Side-chain swaps in a minibinder against a Marinobacter coiled coil protein

The target is a coiled coil domain-containing protein from Marinobacter, or possibly one domain of it.

Target sequence: MSLKESLQHKLETQTDHWSKQVESLRAQAEEKMAKAKDEQSEAEVQREFSEKIQAVEAQIDTAKDKLNEVKDSSADQLDSLKQRIDDWLPGKN

Starting binder: SSLSIDLYQFGDRVYDRLKQSGKSPAEAIRIFKEEIKRFLRDRGYADDDGFSEDVRDLAQAAEANFVIALAEQ

Co-folded model of the target and the binder:
Amino acid sequence: MSLKESLQHKLETQTDHWSKQVESLRAQAEEKMAKAKDEQSEAEVQREFSEKIQAVEAQIDTAKDKLNEVKDSSADQLDSLKQRIDDWLPGKN
Amino acid sequence: SSLSIDLYQFGDRVYDRLKQSGKSPAEAIRIFKEEIKRFLRDRGYADDDGFSEDVRDLAQAAEANFVIALAEQ
């Protein structure tokens, strides 16, 4: 697997993982809002989970931008780009 | 890079402290964001325009990692 293909795979895999996290957060929000005792509590849950979902969706957007950067990169740019991606991705250590 | 390693390790320490604090999720997220910004400023990564794109991406990655950890409790 080439370096370019390896970086693309890594970004796509992480994007899939974060997409599943967004789905999980949406499901948790629905459950907690259904159990809310009043409209104020429901609104607080919606606000809390909206912030959480936005944080993870920002990572997905960033991953898509980095994927485009990898696709557009020349061979001499890939080593630097790999370091930036590896630094940014969670769970390397 | 050492910044990435140091920031994620710092984030883990802040998470552990906030997990035990009894604070609401919203307050914990607010504090975590401020702690990450302080960490980066103290190490000279901020200038008059704020953080560079790479540093901002890294801060946001640490924040997302924190948010996911909170949701899994």

All structures and binding effects here are model predictions, and experiments might show something different.

The first trial swaps Asp54Gln in the binder's third helix, and the modelled interface deteriorates sharply relative to the starting design, which serves as the reference. Aspartate forms a salt bridge with target Arg84. Neutral glutamine still lies against the arginine but cannot pair with its charge, the likely cause of the loss. Binder Ser1 also gives up a hydrogen bond to target Asp87.

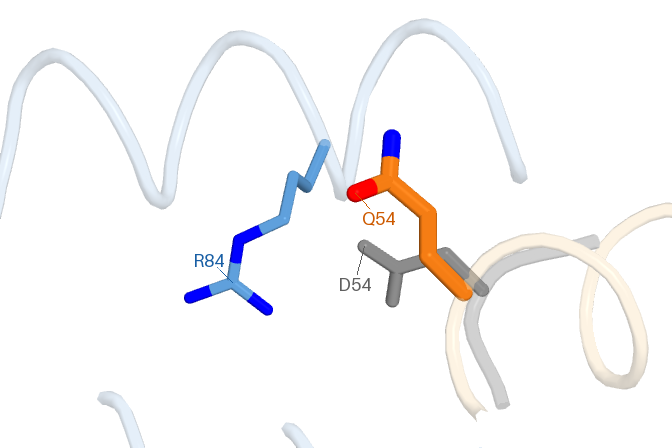
Asp54Gln beside target Arg84, with the old side chain in gray, the new one in orange and target residues in blue. The close-ups each come from a single predicted structure, whose polar contacts are dashed; only those that persist from model to model count as bonds in the text.

Asn65Val, in the same helix, is strongly disfavored by the calculation. The asparagine has no lasting contact with the target, yet with valine the binder cannot be placed reliably. The contacts offer no explanation.

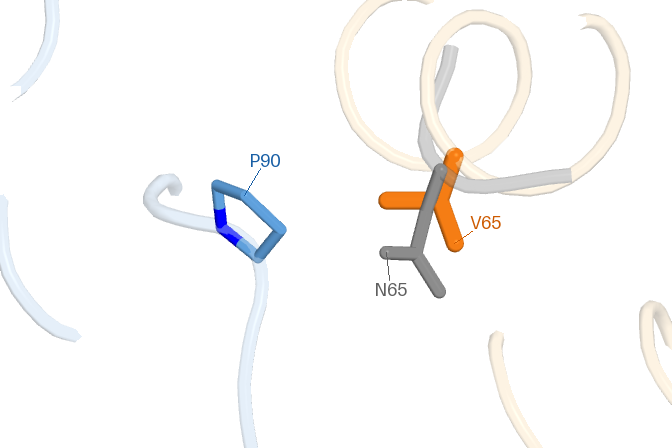
Asn65Val, shown with target Pro90.

With Leu58Arg, also in the third helix, predicted affinity falls steeply. Leucine only grazes target Asp87 and Trp88, and the arginine variant has no dependable binding geometry. A nearby acid is evidently not enough to make a long, positive side chain useful.

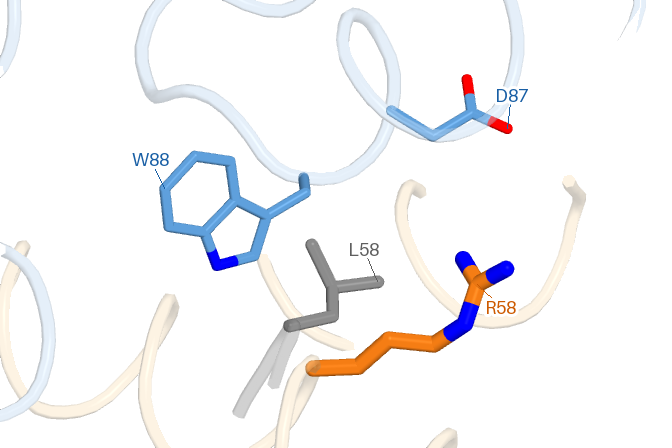
Leu58Arg near target Asp87 and Trp88.

Ile68Thr, farther along that helix, scores below the reference. Isoleucine rests against target Gln21 and Val56, whereas the smaller, more polar threonine hardly reaches them, suggesting that this spot needs nonpolar bulk. The hydrogen bond from binder Tyr8 to the backbone of target Trp88 disappears too.

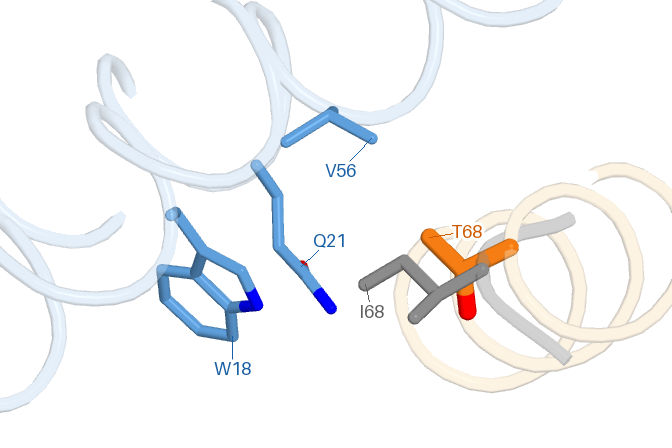
Ile68Thr with target Trp18, Gln21 and Val56.

The third-helix swap Asp57Met is computed to be highly unfavorable. It removes a salt bridge to target Lys66, and the binder's position becomes uncertain. As at position 54, the missing negative charge is a plausible cause.

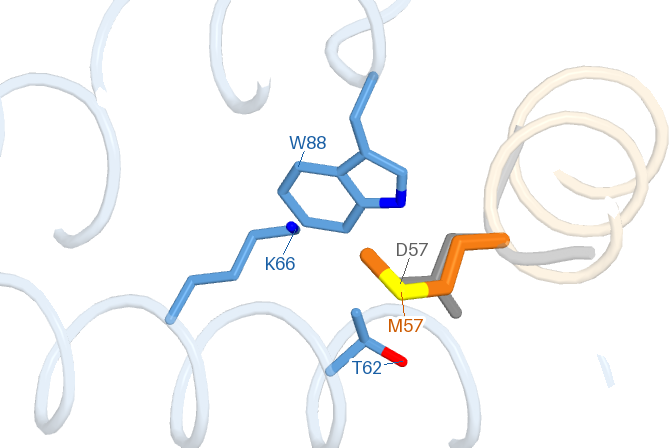
Asp57Met among target Thr62, Lys66 and Trp88.

Asp54Glu lowers predicted affinity, though less than glutamine does. Glutamate keeps the charge and still touches target Arg84, but the salt bridge is gone. Its extra methylene probably carries the carboxylate out of position, so reach appears to matter as well as charge.

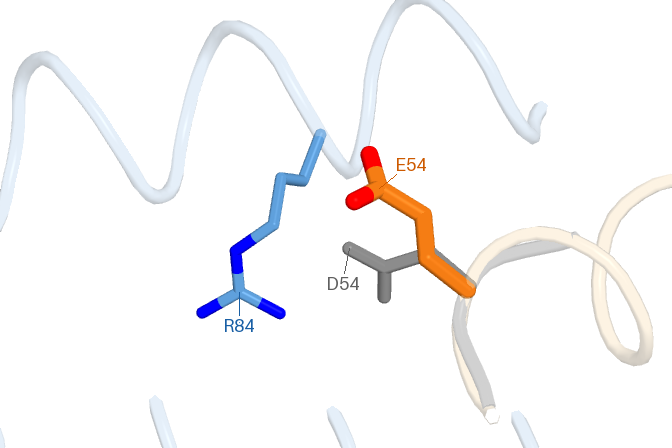
Asp54Glu next to target Arg84.

With Ile68Leu, the modelled interface improves. Leucine meets the same target residues as isoleucine, Gln21 and Val56, so the contacts alone do not explain the gain. It retains the nonpolar bulk that threonine lacks, and its branch point, farther from the backbone, may suit the helix or the target surface better. This design becomes the reference.

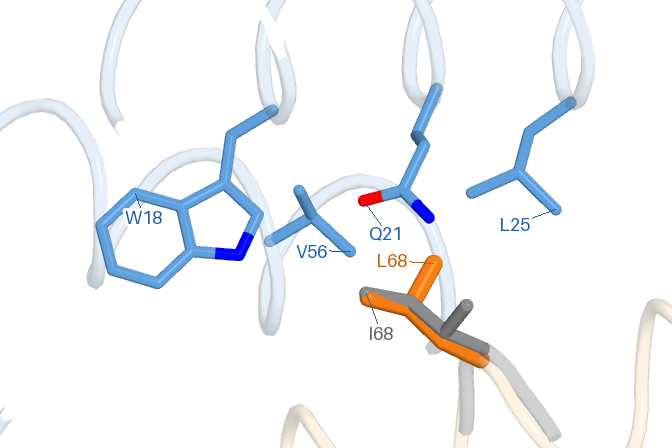
Ile68Leu with target Trp18, Gln21, Leu25 and Val56.

Ile29Asp, in the binder's second helix, scores far below the new reference. Isoleucine leans on target Lys52, whose long hydrocarbon stem can serve as a nonpolar surface. Aspartate gives this up and sits close to target Glu51, which probably repels it. Elsewhere, binder Asp57 gains contact with target Thr62 and a backbone hydrogen bond with target Trp88, while binder Tyr8 loses its hydrogen bond.

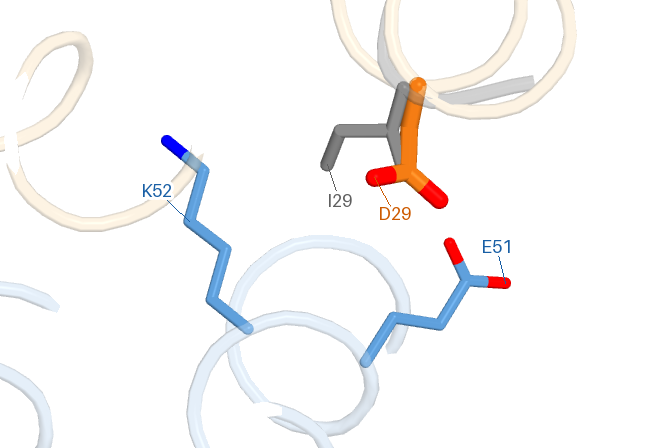
Ile29Asp beside target Glu51 and Lys52.

The calculation heavily disfavors Leu70Arg, near the end of the third helix. Leucine brushes target Lys52, and arginine finds no stable partner. A positive charge may be unwelcome near the lysine, although so light an original contact hardly accounts for the size of the drop.

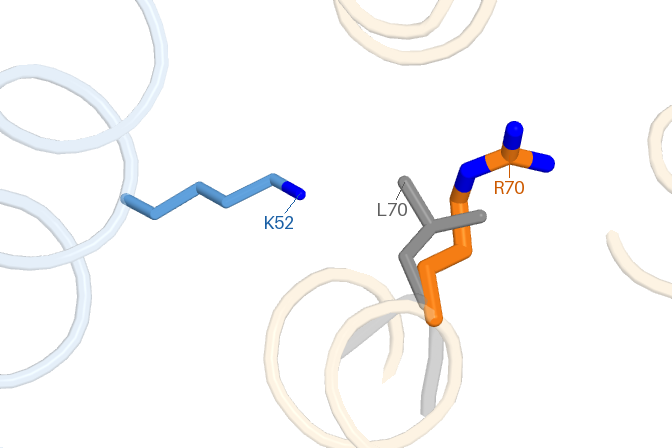
Leu70Arg and target Lys52.

Asp57Glu leaves predicted affinity essentially unchanged. Glutamate preserves the salt bridge to target Lys66 and adds contact with target Thr62, while binder Leu70 settles against target Lys52. Unlike position 54, this site accommodates a longer acid, perhaps because the flexible lysine can adjust. With no clear gain, the reference keeps Asp57.

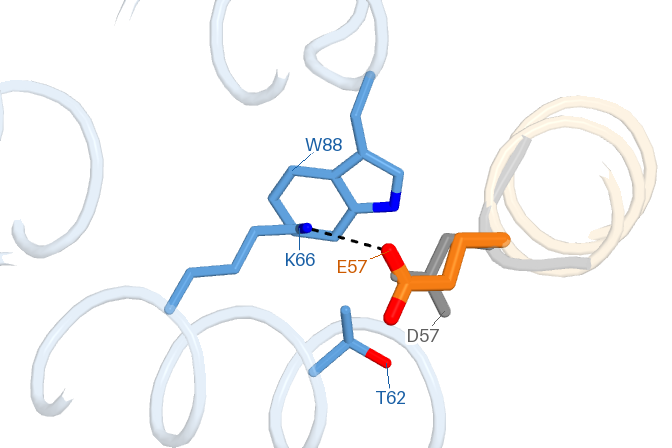
Asp57Glu with target Thr62, Lys66 and Trp88.

Leu58Ile is computed to be unfavorable. Leucine lightly touches target Asp87 and Trp88; isoleucine presses more closely on Asp87, but binder Tyr8 loses its hydrogen bond to the Trp88 backbone. Since arginine also fares poorly here, leucine's particular shape may matter, and branching next to the backbone is generally less comfortable in a helix.

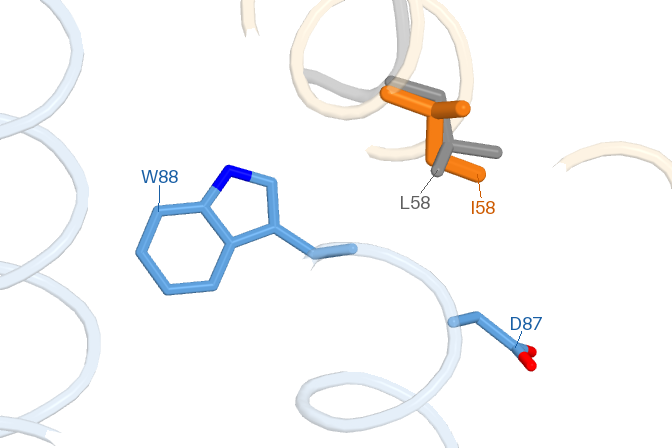
Leu58Ile alongside target Asp87 and Trp88.

The modelled interface deteriorates greatly with Ala71Met, at the far end of the third helix. Alanine skims target Leu25, Gln28 and Lys52, while methionine lies against Leu25. Binder Asp57 also picks up contact with target Thr62 and a backbone hydrogen bond with target Trp88. These additions do not explain a loss, but the larger side chain may disturb how the helix sits.

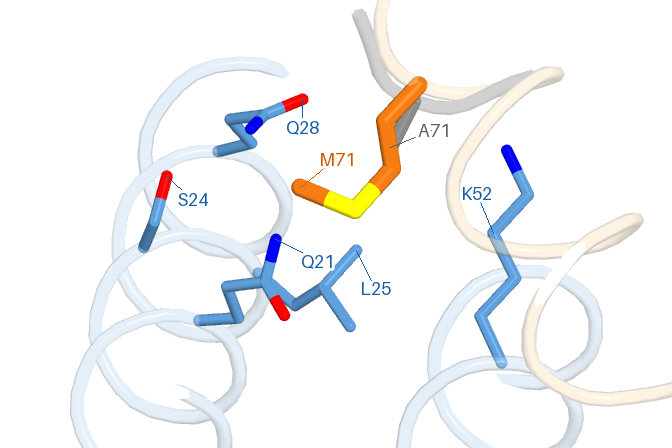
Ala71Met among target Gln21, Ser24, Leu25, Gln28 and Lys52.

Asp54Thr brings a large fall in predicted affinity. Short and uncharged, threonine scarcely contacts target Arg84. Glutamine, glutamate and threonine all forfeit the salt bridge and all score below aspartate, which points to that ion pair as the feature worth keeping.

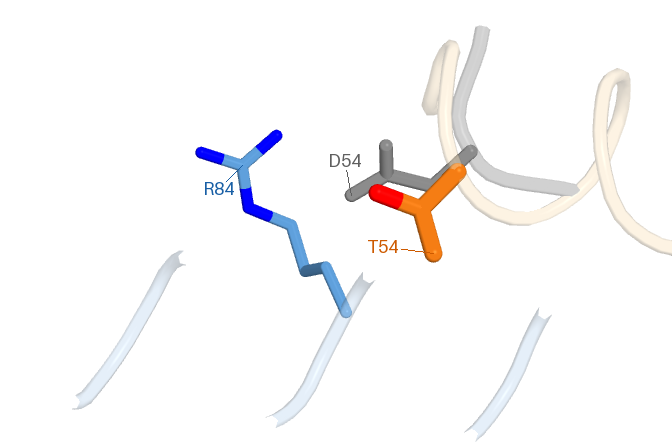
Asp54Thr near target Arg84.

Tyr8Asp, in the binder's first helix, is favored by the calculation. Tyrosine hydrogen bonds to the backbone of target Trp88 and rests on Pro90 in the adjoining loop; aspartate makes no persistent target contact. Binder Leu58 now sits against target Asp87, so removing the ring may let the helices settle differently. The cause is uncertain, since Leu58Ile makes a similar contact without benefit. Tyrosine's hydrogen bond is evidently dispensable, and its loss need not explain the earlier declines. The design carrying Tyr8Asp/Ile68Leu becomes the reference.

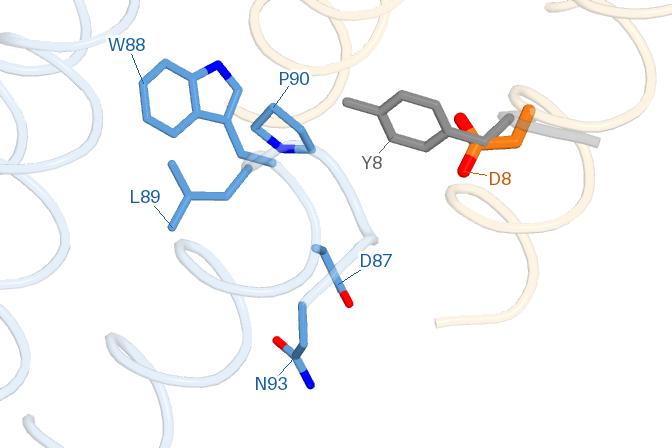
Tyr8Asp with target Asp87, Trp88, Leu89, Pro90 and Asn93.

Tried on this background, Ala71Met scores far below the reference. Alanine's light contacts with target Leu25, Gln28 and Lys52 give way to a methionine with no consistent partner, while binder Asp57 gains contact with target Thr62. Methionine is costly whether or not it reaches Leu25, suggesting a preference for a small residue.

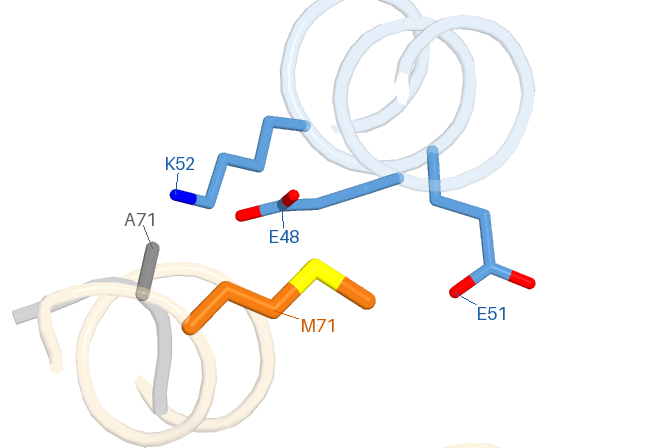
Ala71Met with target Glu48, Glu51 and Lys52, the old binder laid onto the new pose.

Asp57Met, repeated on the current reference, is computed to be very unfavorable. This time methionine nestles against target Thr62, Lys66 and Trp88, but the salt bridge is lost, as are the hydrogen bonds between binder Ser1 and target Asp87. Given that glutamate is tolerated, nonpolar contact seems a poor substitute for the charge.

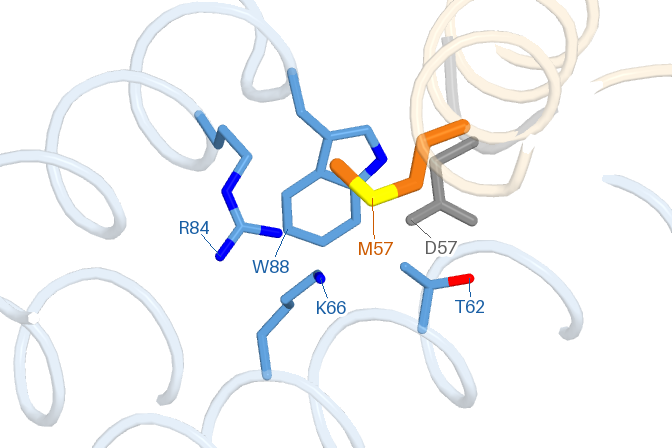
Asp57Met with target Thr62, Lys66, Arg84 and Trp88.

With Leu68Thr, predicted affinity drops sharply. The binder shifts on the target, and position 68 leaves target Gln21 and Val56 to make only faint contact with Trp18 and Pro90. Binder Ser1 loses its hydrogen bonds to target Asp87, and binder Ile29 parts from target Lys52. A sizeable nonpolar residue here appears to help hold the whole arrangement in place.

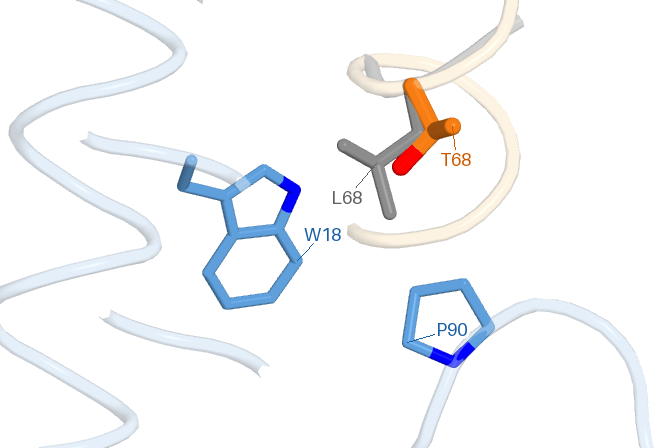
Leu68Thr with target Trp18 and Pro90, the old binder laid onto the new pose.

The best design overall carries Tyr8Asp/Ile68Leu. It scores far above the starting binder, and its interface is predicted with confidence.

Final binder: SSLSIDLDQFGDRVYDRLKQSGKSPAEAIRIFKEEIKRFLRDRGYADDDGFSEDVRDLAQAAEANFVLALAEQ

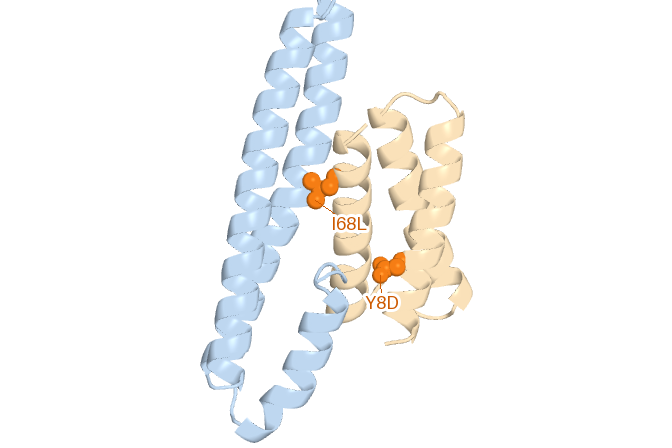
The final complex, with the target in pale blue, the binder in pale orange and the side chains that differ from the start as orange spheres.

Against this target, the predictions favor a binder whose third helix combines well-placed acids with nonpolar packing. Binder position 54 needs aspartate to pair with target Arg84, while position 57 accepts aspartate or glutamate opposite target Lys66. Leucine is the preferred residue among those tried at 68, against target Gln21 and Val56, and at 58, against target Asp87 and Trp88. Isoleucine suits position 29 beside target Lys52, and aspartate is favored over tyrosine at 8 despite lacking a steady contact.

The remaining modelled contacts are not tested by swaps. Binder Ser1 and Ser4 engage target Asp87, binder Pro25 meets target Glu48, binder Ala64 meets target Gln59, and binder Val67 lies on target Lys52 and Ala55.

The calculations argue against neutral residues at binder positions 54 and 57, an acid at 29 near target Glu51, arginine at 58 or 70, valine at 65, threonine at 68 and methionine in place of the small Ala71. They reward appropriate charge and shape more reliably than added contact.